Biochemist: The target is a GNAT family acetyltransferase from Methanosarcinaceae.

Target sequence: MPLSLHPINTERLYLLPATSELYLLELHDRQAFASALNAHVPEEWPPDQITPEVIEDFIGRIQARNRKLWSFYWFLSQESPEQPVLIGSGGFLAHEDGTLEIGYSLLDAYQGRGYATEAVQSMTQWAFSSLKSNSIVAYTYPHLKASVRVLEKNGFIFKGEGPEKGTIAYEFLNKN

Starting minibinder: GEVWLQVNIAPNPDGTVQIFAIIFHRRDDGKLDVHAERFKVPNDPESIKRQLREIYELYLKKKEEYQ

The predicted pose of the binder on its target:
């Protein structure tokens, strides 16, 4: 299998690469999904932004031959002595022009603890070093102050309006 | 049904390597049984090979159990 996905370890997180089989478990068999992650999946999973339609879109992208993109992850916190805990998910979507868009979501209980900043840092470092990308874009809403802070802490620069009404765009340029 | 193995390998920040193994079994009703384990080993070829060999033996054992 031509696999370009690689797991990423950070200080506190293990970013587990997604596959279509794992997404099908997420949709249809929560207990088997938790077993496959070897992790606790909180009752609140998934975050509101991760709808079944979004998961089905991700499955379609993984199964498509056109290979654009690539790195969808579940964020597993390794801080618990009993077992890892699923706290979020995120990754990259490739656009037709080769631009990488980063996105992520955390469960409410895990916001405000630096996890998103940590995950975004590691994912962007991986993209620049491994995919040779020159830039990454992110879209959010101006009122989502935590999201804006995560992007700014990771060196993203405000670039104007985003592609959907009411969104704003941030860009991170590979300086090297 | 079909039994297969997925293995993920990544360096840890402390210089060791995490190896994550998932064994899948597709039952006759289409549902999946899964067994997953994670391992932390020194980042040298012999330690990694030894762990991968043990993972492969686990896979063979699970494959036999599902028959």
């Amino acid at each position: 299998m031509p696999l370009s996905l690689h797991p990423i370890n950070t200080e506190r997180l293990y970013l587990l690469p997604a596959t279509s089989e794992l997404y099908l478990l997420e949709l249809h068999d929560r207990q088997a999904f938790a077993s496959a992650l070897n992790a606790h999946v909180p009752e609140e999973w998934p975050p509101d932004q991760i709808t079944p339609e979004v998961i089905e879109d991700f499955i379609g992208r993984i199964q498509a031959r056109n290979r654009k993109l690539w790195s969808f992850y579940w964020f597993l916190s390794q801080e618990s002595p009993e077992q890892p805990v699923l706290i979020g998910s995120g990754g990259f979507l490739a656009h037709e022009d080769g631009t990488l868009e980063i996105g992520y979501s955390l469960l409410d209980a895990y916001q405000g603890r630096g996890y998103a900043t940590e995950a975004v840092q590691s994912m962007t470092q991986w993209a620049f070093s491994s995919l040779k990308s020159n830039s990454i874009v992110a879209y959010t809403y101006p009122h989502l102050k935590a999201s804006v802070r995560v992007l700014e802490k990771n060196g993203f620069i405000f670039k104007g309006e985003g592609p959907e009404k009411g969104t704003i765009a941030y860009e991170f340029l590979n300086k090297n | 049904g079909e039994v297969w193995l997925q293995v993920n390998i990544a360096p840890n920040p402390d210089g060791t390597v995490q190896i994550f193994a998932i064994i899948f079994h597709r039952r006759d009703d289409g549902k999946l049984d899964v067994h997953a384990e994670r391992f932390k080993v020194p980042n040298d070829p012999e330690s990694i090979k030894r762990q991968l060999r043990e993972i492969y033996e686990l896979y063979l054992k699970k494959k036999e159990e599902y028959q």

Structural biologist: All structures and binding effects here are model predictions, so experiments might show otherwise.

Biochemist: Weaker or stronger: the binder with Arg38His?

Structural biologist: Much weaker, by prediction. Arg38, on the binder's third strand, hydrogen-bonds to the backbone of target Leu37 and Asn38 and to the Asn38 side chain, and touches Pro84. With histidine, no reliable binding arrangement emerges. The shorter ring probably cannot match arginine's reach and multiple hydrogen-bond donors.

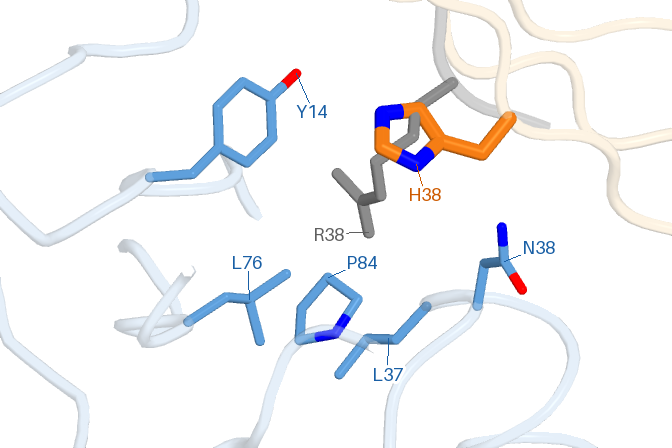
Arg38His near target Leu37, Asn38 and Pro84, with the old side chain gray, the new one orange and target residues blue. Dashes in these pictures mark polar contacts in a single prediction; some don't hold up in repeat predictions, and the text doesn't count them.

Biochemist: If we introduce Phe20Leu, should we expect the binder to improve?

Structural biologist: Yes, improvement is expected. On the second strand, Phe20 touches target Tyr14, Leu16, Leu37 and Asn38. Leucine keeps only Leu16 and Asn38, and binder Val34 loses target Ala32, but binder Asn8 now reaches Leu16 and Arg38 rests against Asn38. A smaller hydrophobic side chain may let its neighbors settle closer. This variant becomes the parent.

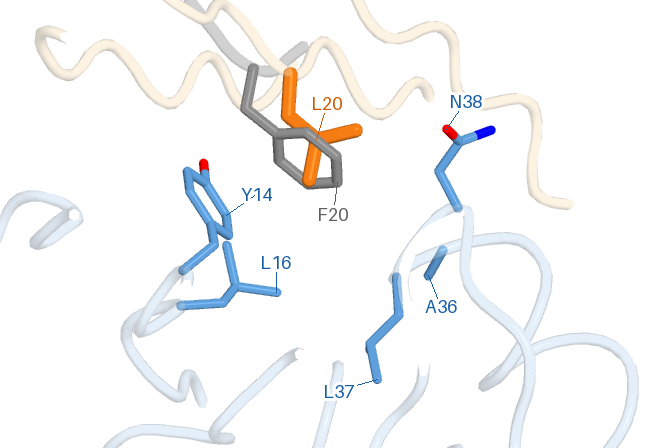
Phe20Leu beside target Tyr14, Leu16, Leu37 and Asn38.

Biochemist: What consequence does Pro11Phe + Phe24Tyr + Leu32Val + Arg38Ala have for binding?

Structural biologist: Predicted binding becomes far weaker, with no dependable placement. In the parent, Pro11 makes a backbone hydrogen bond with target Asn9, while Phe24 and Leu32 cover target Leu22 and Leu25. I suspect Arg38Ala, since a methyl group cannot supply arginine's hydrogen bonds, but the substitutions are not separated.

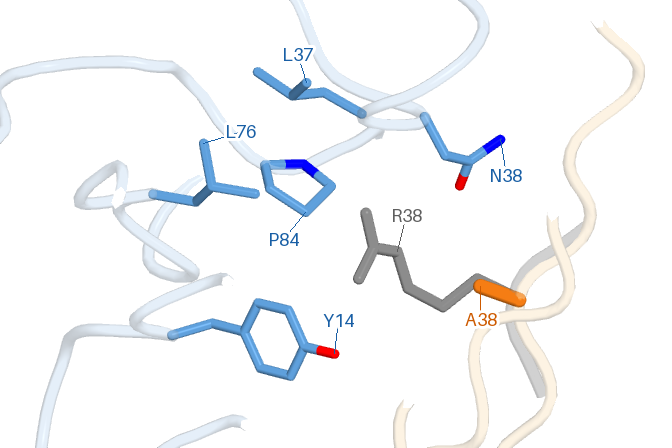
Arg38Ala near target Leu37, Asn38 and Pro84, laid onto the parent's pose.

Biochemist: Weaker or stronger with Gln6Met + Asn8Phe + Pro13Glu + Leu32Gly?

Structural biologist: Far weaker in the model, which cannot settle on a complex. The parent's Gln6 and Pro13 only graze the target, whereas Asn8 lies against target Pro7 and Leu16. Phenylalanine might crowd that spot, and glycine at 32 removes the side chain meeting target Leu25 and may loosen the strand.

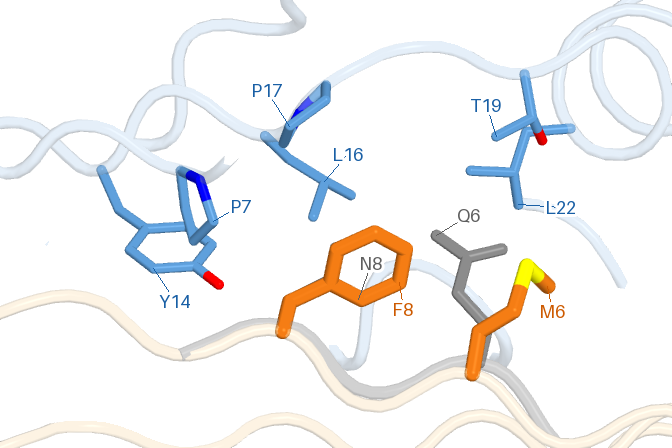
Asn8Phe and Gln6Met near target Pro7, Leu16, Thr19 and Leu22, laid onto the parent's pose.

Biochemist: Should we expect improvement from Pro13Arg + Ala36Val?

Structural biologist: No, expect a steep decline and an uncertain docking position. Pro13 sits in a loop, skimming target Asn9, Thr10 and Glu11. Binder Ala36 lies directly against the target's own Ala36, where branched valine may not fit, though either substitution could be responsible.

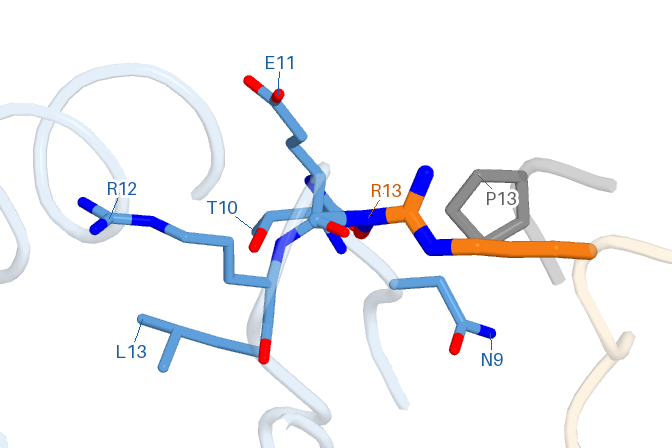
Pro13Arg beside target Asn9, Thr10 and Glu11.

Biochemist: What does Asn8Arg do to binding?

Structural biologist: Binding is predicted to become much weaker, and no convincing complex forms. Asn8, on the first strand, fits against target Pro7 and Leu16. That nonpolar patch probably suits a compact, neutral residue better than a long, charged one.

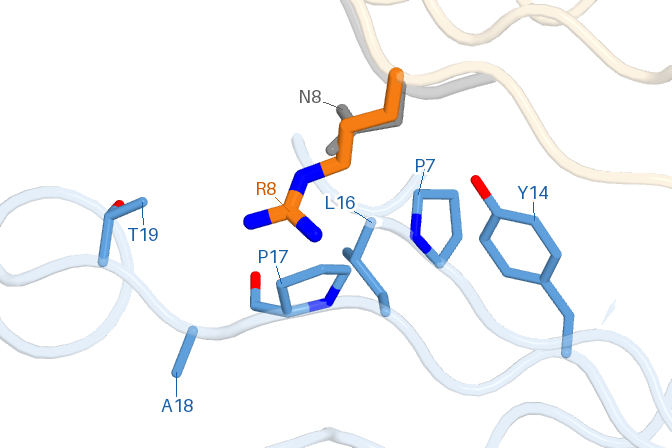
Asn8Arg near target Pro7, Tyr14 and Leu16, laid onto the parent's pose.

Biochemist: Weaker or stronger: Asn12Asp + Arg38Lys?

Structural biologist: Much weaker as modelled, without a trustworthy binding mode. Asn12 only brushes target Asn9 in this parent, and aspartate adds a charge there. Lysine retains the charge at 38 but lacks the flat guanidinium group that bonds to target Leu37 and Asn38. Charge alone may be insufficient, although the aspartate could also contribute.

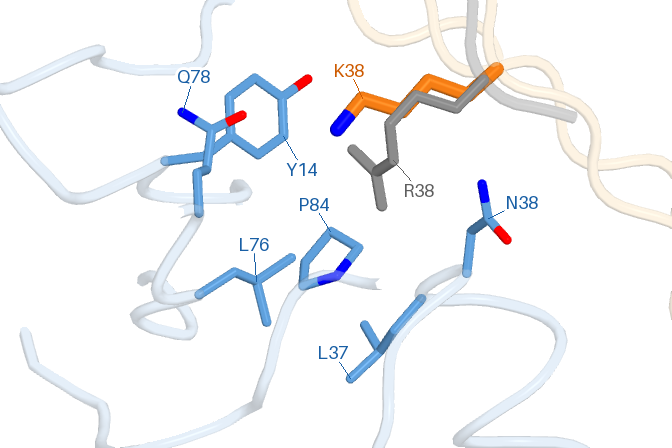
Arg38Lys near target Leu37, Asn38 and Pro84.

Biochemist: If we introduce Pro13Tyr + Val34Ala, should the binder improve?

Structural biologist: Yes, improvement is expected. Tyrosine lies against target Thr10 and Glu11, which proline hardly reached. At 34, valine touched target Ser35 and Ala36, and alanine keeps only Ala36. Binder Phe24 and Leu32 also gain contact with target Glu21. The ring's added surface, a closer approach to the helix, or both may help. This is the new parent.

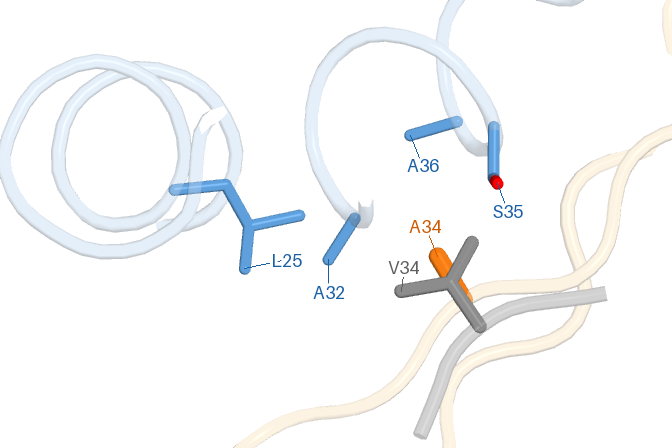
Val34Ala facing target Ala32, Ser35 and Ala36.

Biochemist: What consequence does Ala34Trp have?

Structural biologist: Computed binding becomes far weaker, and the binder finds no clear placement. Ala34 faces the target helix at Ala36, apparently with too little room for an indole ring.

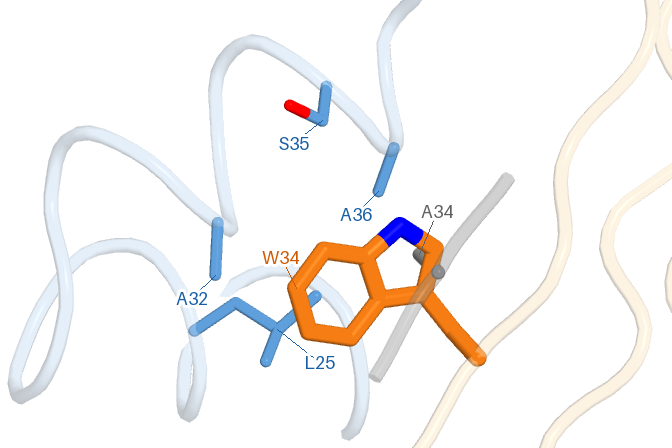
Ala34Trp facing target Leu25, Ala32, Ser35 and Ala36.

Biochemist: Weaker or stronger with Asn12His?

Structural biologist: Weaker, by prediction. In this parent Asn12 hydrogen-bonds to target Asn9, whereas histidine merely touches it. Binder Gln18 loses its own bond to Asn9, Tyr13 trades target Glu11 for Asn9, and Arg38 rests less closely on target Asn38. The ring seems to disturb a small polar network that the amide supports.

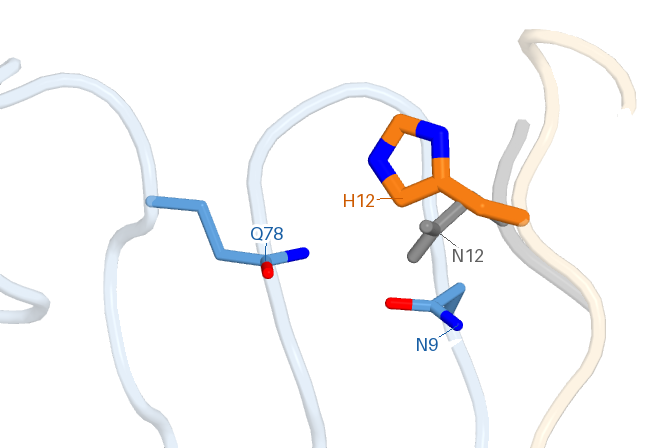
Asn12His beside target Asn9 and Gln78.

Biochemist: Should we expect Asn8Val + Gln18Asp to improve the binder?

Structural biologist: No, expect a large decline, with the complex left ill-defined. Gln18, on the second strand, hydrogen-bonds to target Asn9 and Gln78 and leans on Tyr14. Aspartate is shorter and lacks the amide donor, so it may miss those partners. Valine also changes the shape presented to target Pro7 and Leu16, so the cause stays ambiguous.

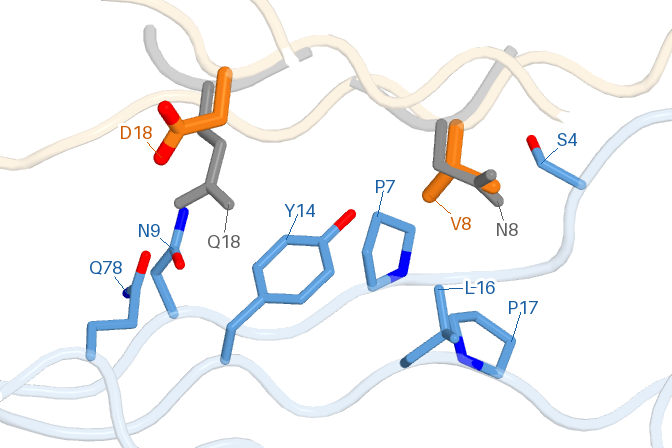
Asn8Val and Gln18Asp near target Pro7, Asn9, Tyr14, Leu16 and Gln78.

Biochemist: What does Pro11Leu + Ile22Gln + Leu32Val + Ala36Gly do to binding?

Structural biologist: Predicted binding becomes stronger. Leu11 preserves the backbone bond to target Asn9. Gln22 keeps isoleucine's contact with target Ala36 and adds a hydrogen bond to its backbone. Val32 retains target Leu25 but releases Glu21. Gly36 gives up alanine's contact with target Ala36, keeps the backbone bond to Asn38 and gains a backbone-to-backbone bond with Ser35.

Elsewhere, binder Arg26 forms a salt bridge with target Glu21 and Ala34 reaches target Ala32, while Gln18 loses Asn9 and Phe24 loses Glu21. Smaller side chains may bring the third strand nearer the helix, but no single substitution can take the credit. The variant becomes the parent.

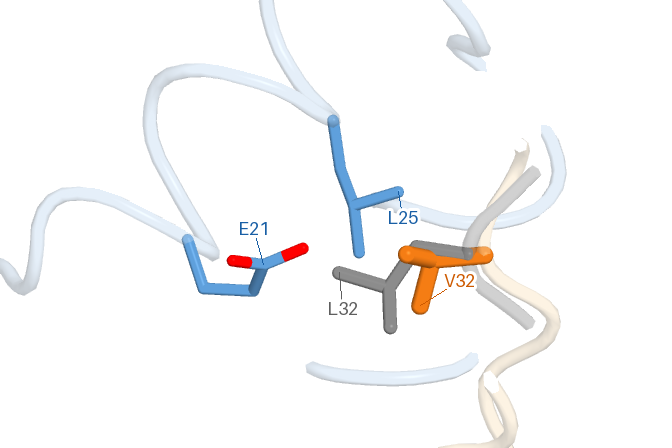
Leu32Val beside target Glu21 and Leu25.

Biochemist: Weaker or stronger: Ile9Val + Arg38Val?

Structural biologist: Much weaker in the prediction. Either residue at 9 scarcely meets target Pro7. Val38 still touches target Asn38 but loses Pro84 and the bonds to the Leu37 and Asn38 backbone. Binder Gly36 also loses its bond to Asn38, and Ala34 leaves target Ala32. Arginine's removal is the likelier cause.

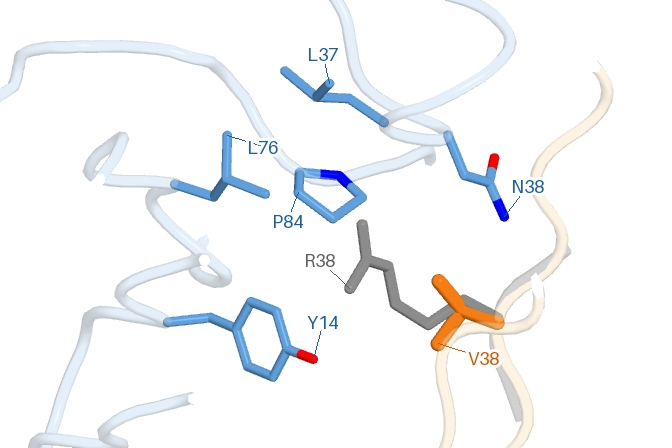
Arg38Val near target Leu37, Asn38 and Pro84.

Biochemist: If we introduce Gln22Gly + Ala34Leu, should we expect improvement?

Structural biologist: No, expect a sharp decline, with no credible docking. Glycine removes the side chain that bonds to target Ala36. Ala34 sits against target Ala32 and Ala36, with a backbone bond to Ser35, and leucine may push that strand away. Either change could suffice.

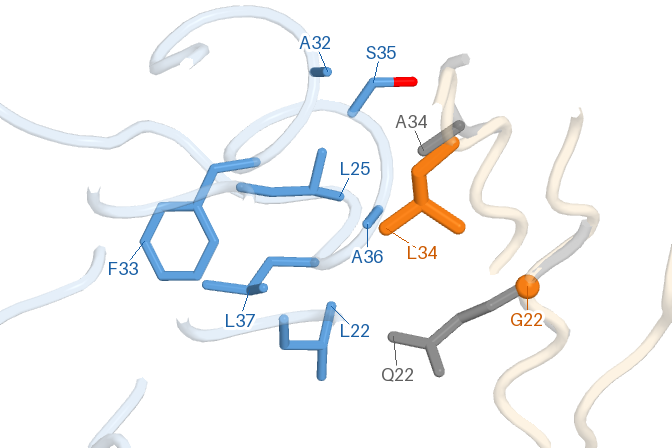
Ala34Leu and Gln22Gly near target Ala32, Ser35 and Ala36, laid onto the parent's pose.

Biochemist: What consequence does Asn12His + Arg38Thr have?

Structural biologist: Modelled binding becomes far weaker. His12 loses the hydrogen bond to target Asn9 and only grazes it and Gln78. Thr38 hydrogen-bonds to target Asn38 but misses arginine's backbone partners and Pro84. Binder Gly36 loses its Asn38 bond, though Phe24 gains target Ala36. Histidine alone cost less in an earlier parent, suggesting that threonine adds to the damage.

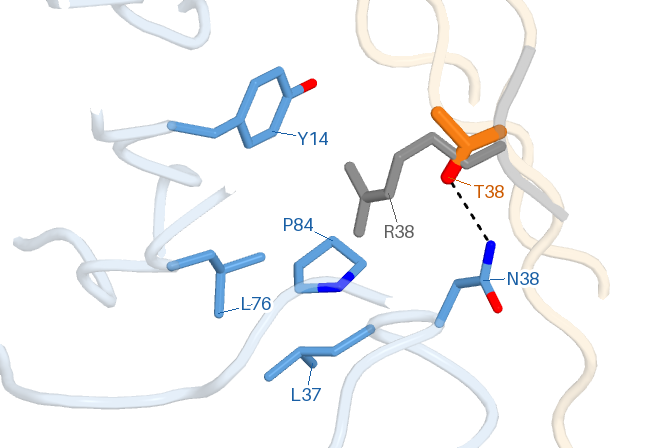
Arg38Thr near target Leu37, Asn38 and Pro84.

Biochemist: Weaker or stronger with Leu11Arg + Phe24Tyr?

Structural biologist: Neither, as predicted binding is about the same. Arg11 keeps the bond to target Asn9, which uses the backbone and so may tolerate different side chains. Tyr24 keeps target Leu25 and exchanges Leu22 for Glu21. The parent stays.

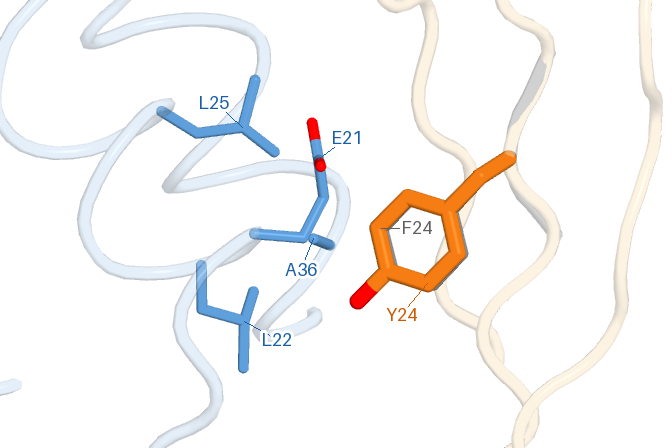
Phe24Tyr beside target Glu21, Leu22 and Leu25.

Biochemist: Which design comes out best overall?

Structural biologist: The one carrying Pro11Leu + Pro13Tyr + Phe20Leu + Ile22Gln + Leu32Val + Val34Ala + Ala36Gly. It is predicted to bind far better than the start, with a confidently modelled interface.

Final sequence: GEVWLQVNIALNYDGTVQILAQIFHRRDDGKVDAHGERFKVPNDPESIKRQLREIYELYLKKKEEYQ

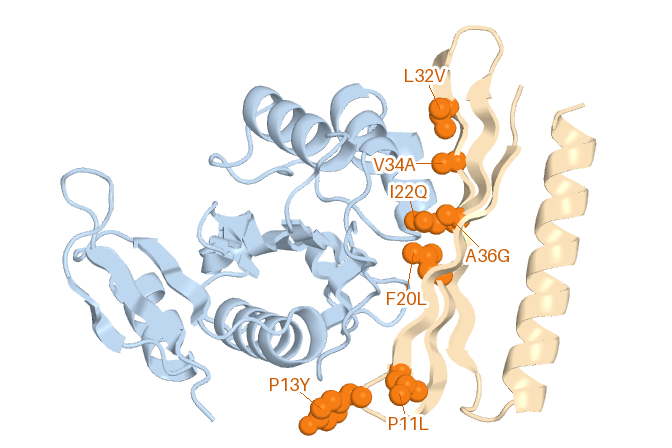
The final complex, with the target pale blue, the binder pale orange and side chains that differ from the start as orange spheres.

Biochemist: So what does this target want from a binder?

Structural biologist: The predictions favor a three-stranded face with polar anchors and small residues against the target helix. Binder Arg38 should stay, bonding to the backbone of target Leu37 and Asn38, since every variant replacing it fares much worse. They also favor amides: Asn8 against target Pro7 and Leu16, Asn12 bonding to Asn9, and Gln18 to Gln78. Leucine at binder position 20 is preferred to phenylalanine beside target Leu16.

Ala34 and Gly36 suit the close approach to target Ala32, Ser35 and Ala36, with Gln22 bonding alongside, and Tyr13 covers target Thr10 and Glu11, although these all arrive in combinations. An aromatic at 24 and Val32 cover target Leu25, and Arg26 pairs with target Glu21. Position 11 looks tolerant. Avoid bulk at 34 and probably 36, a long charged side chain at 8, and histidine at 12.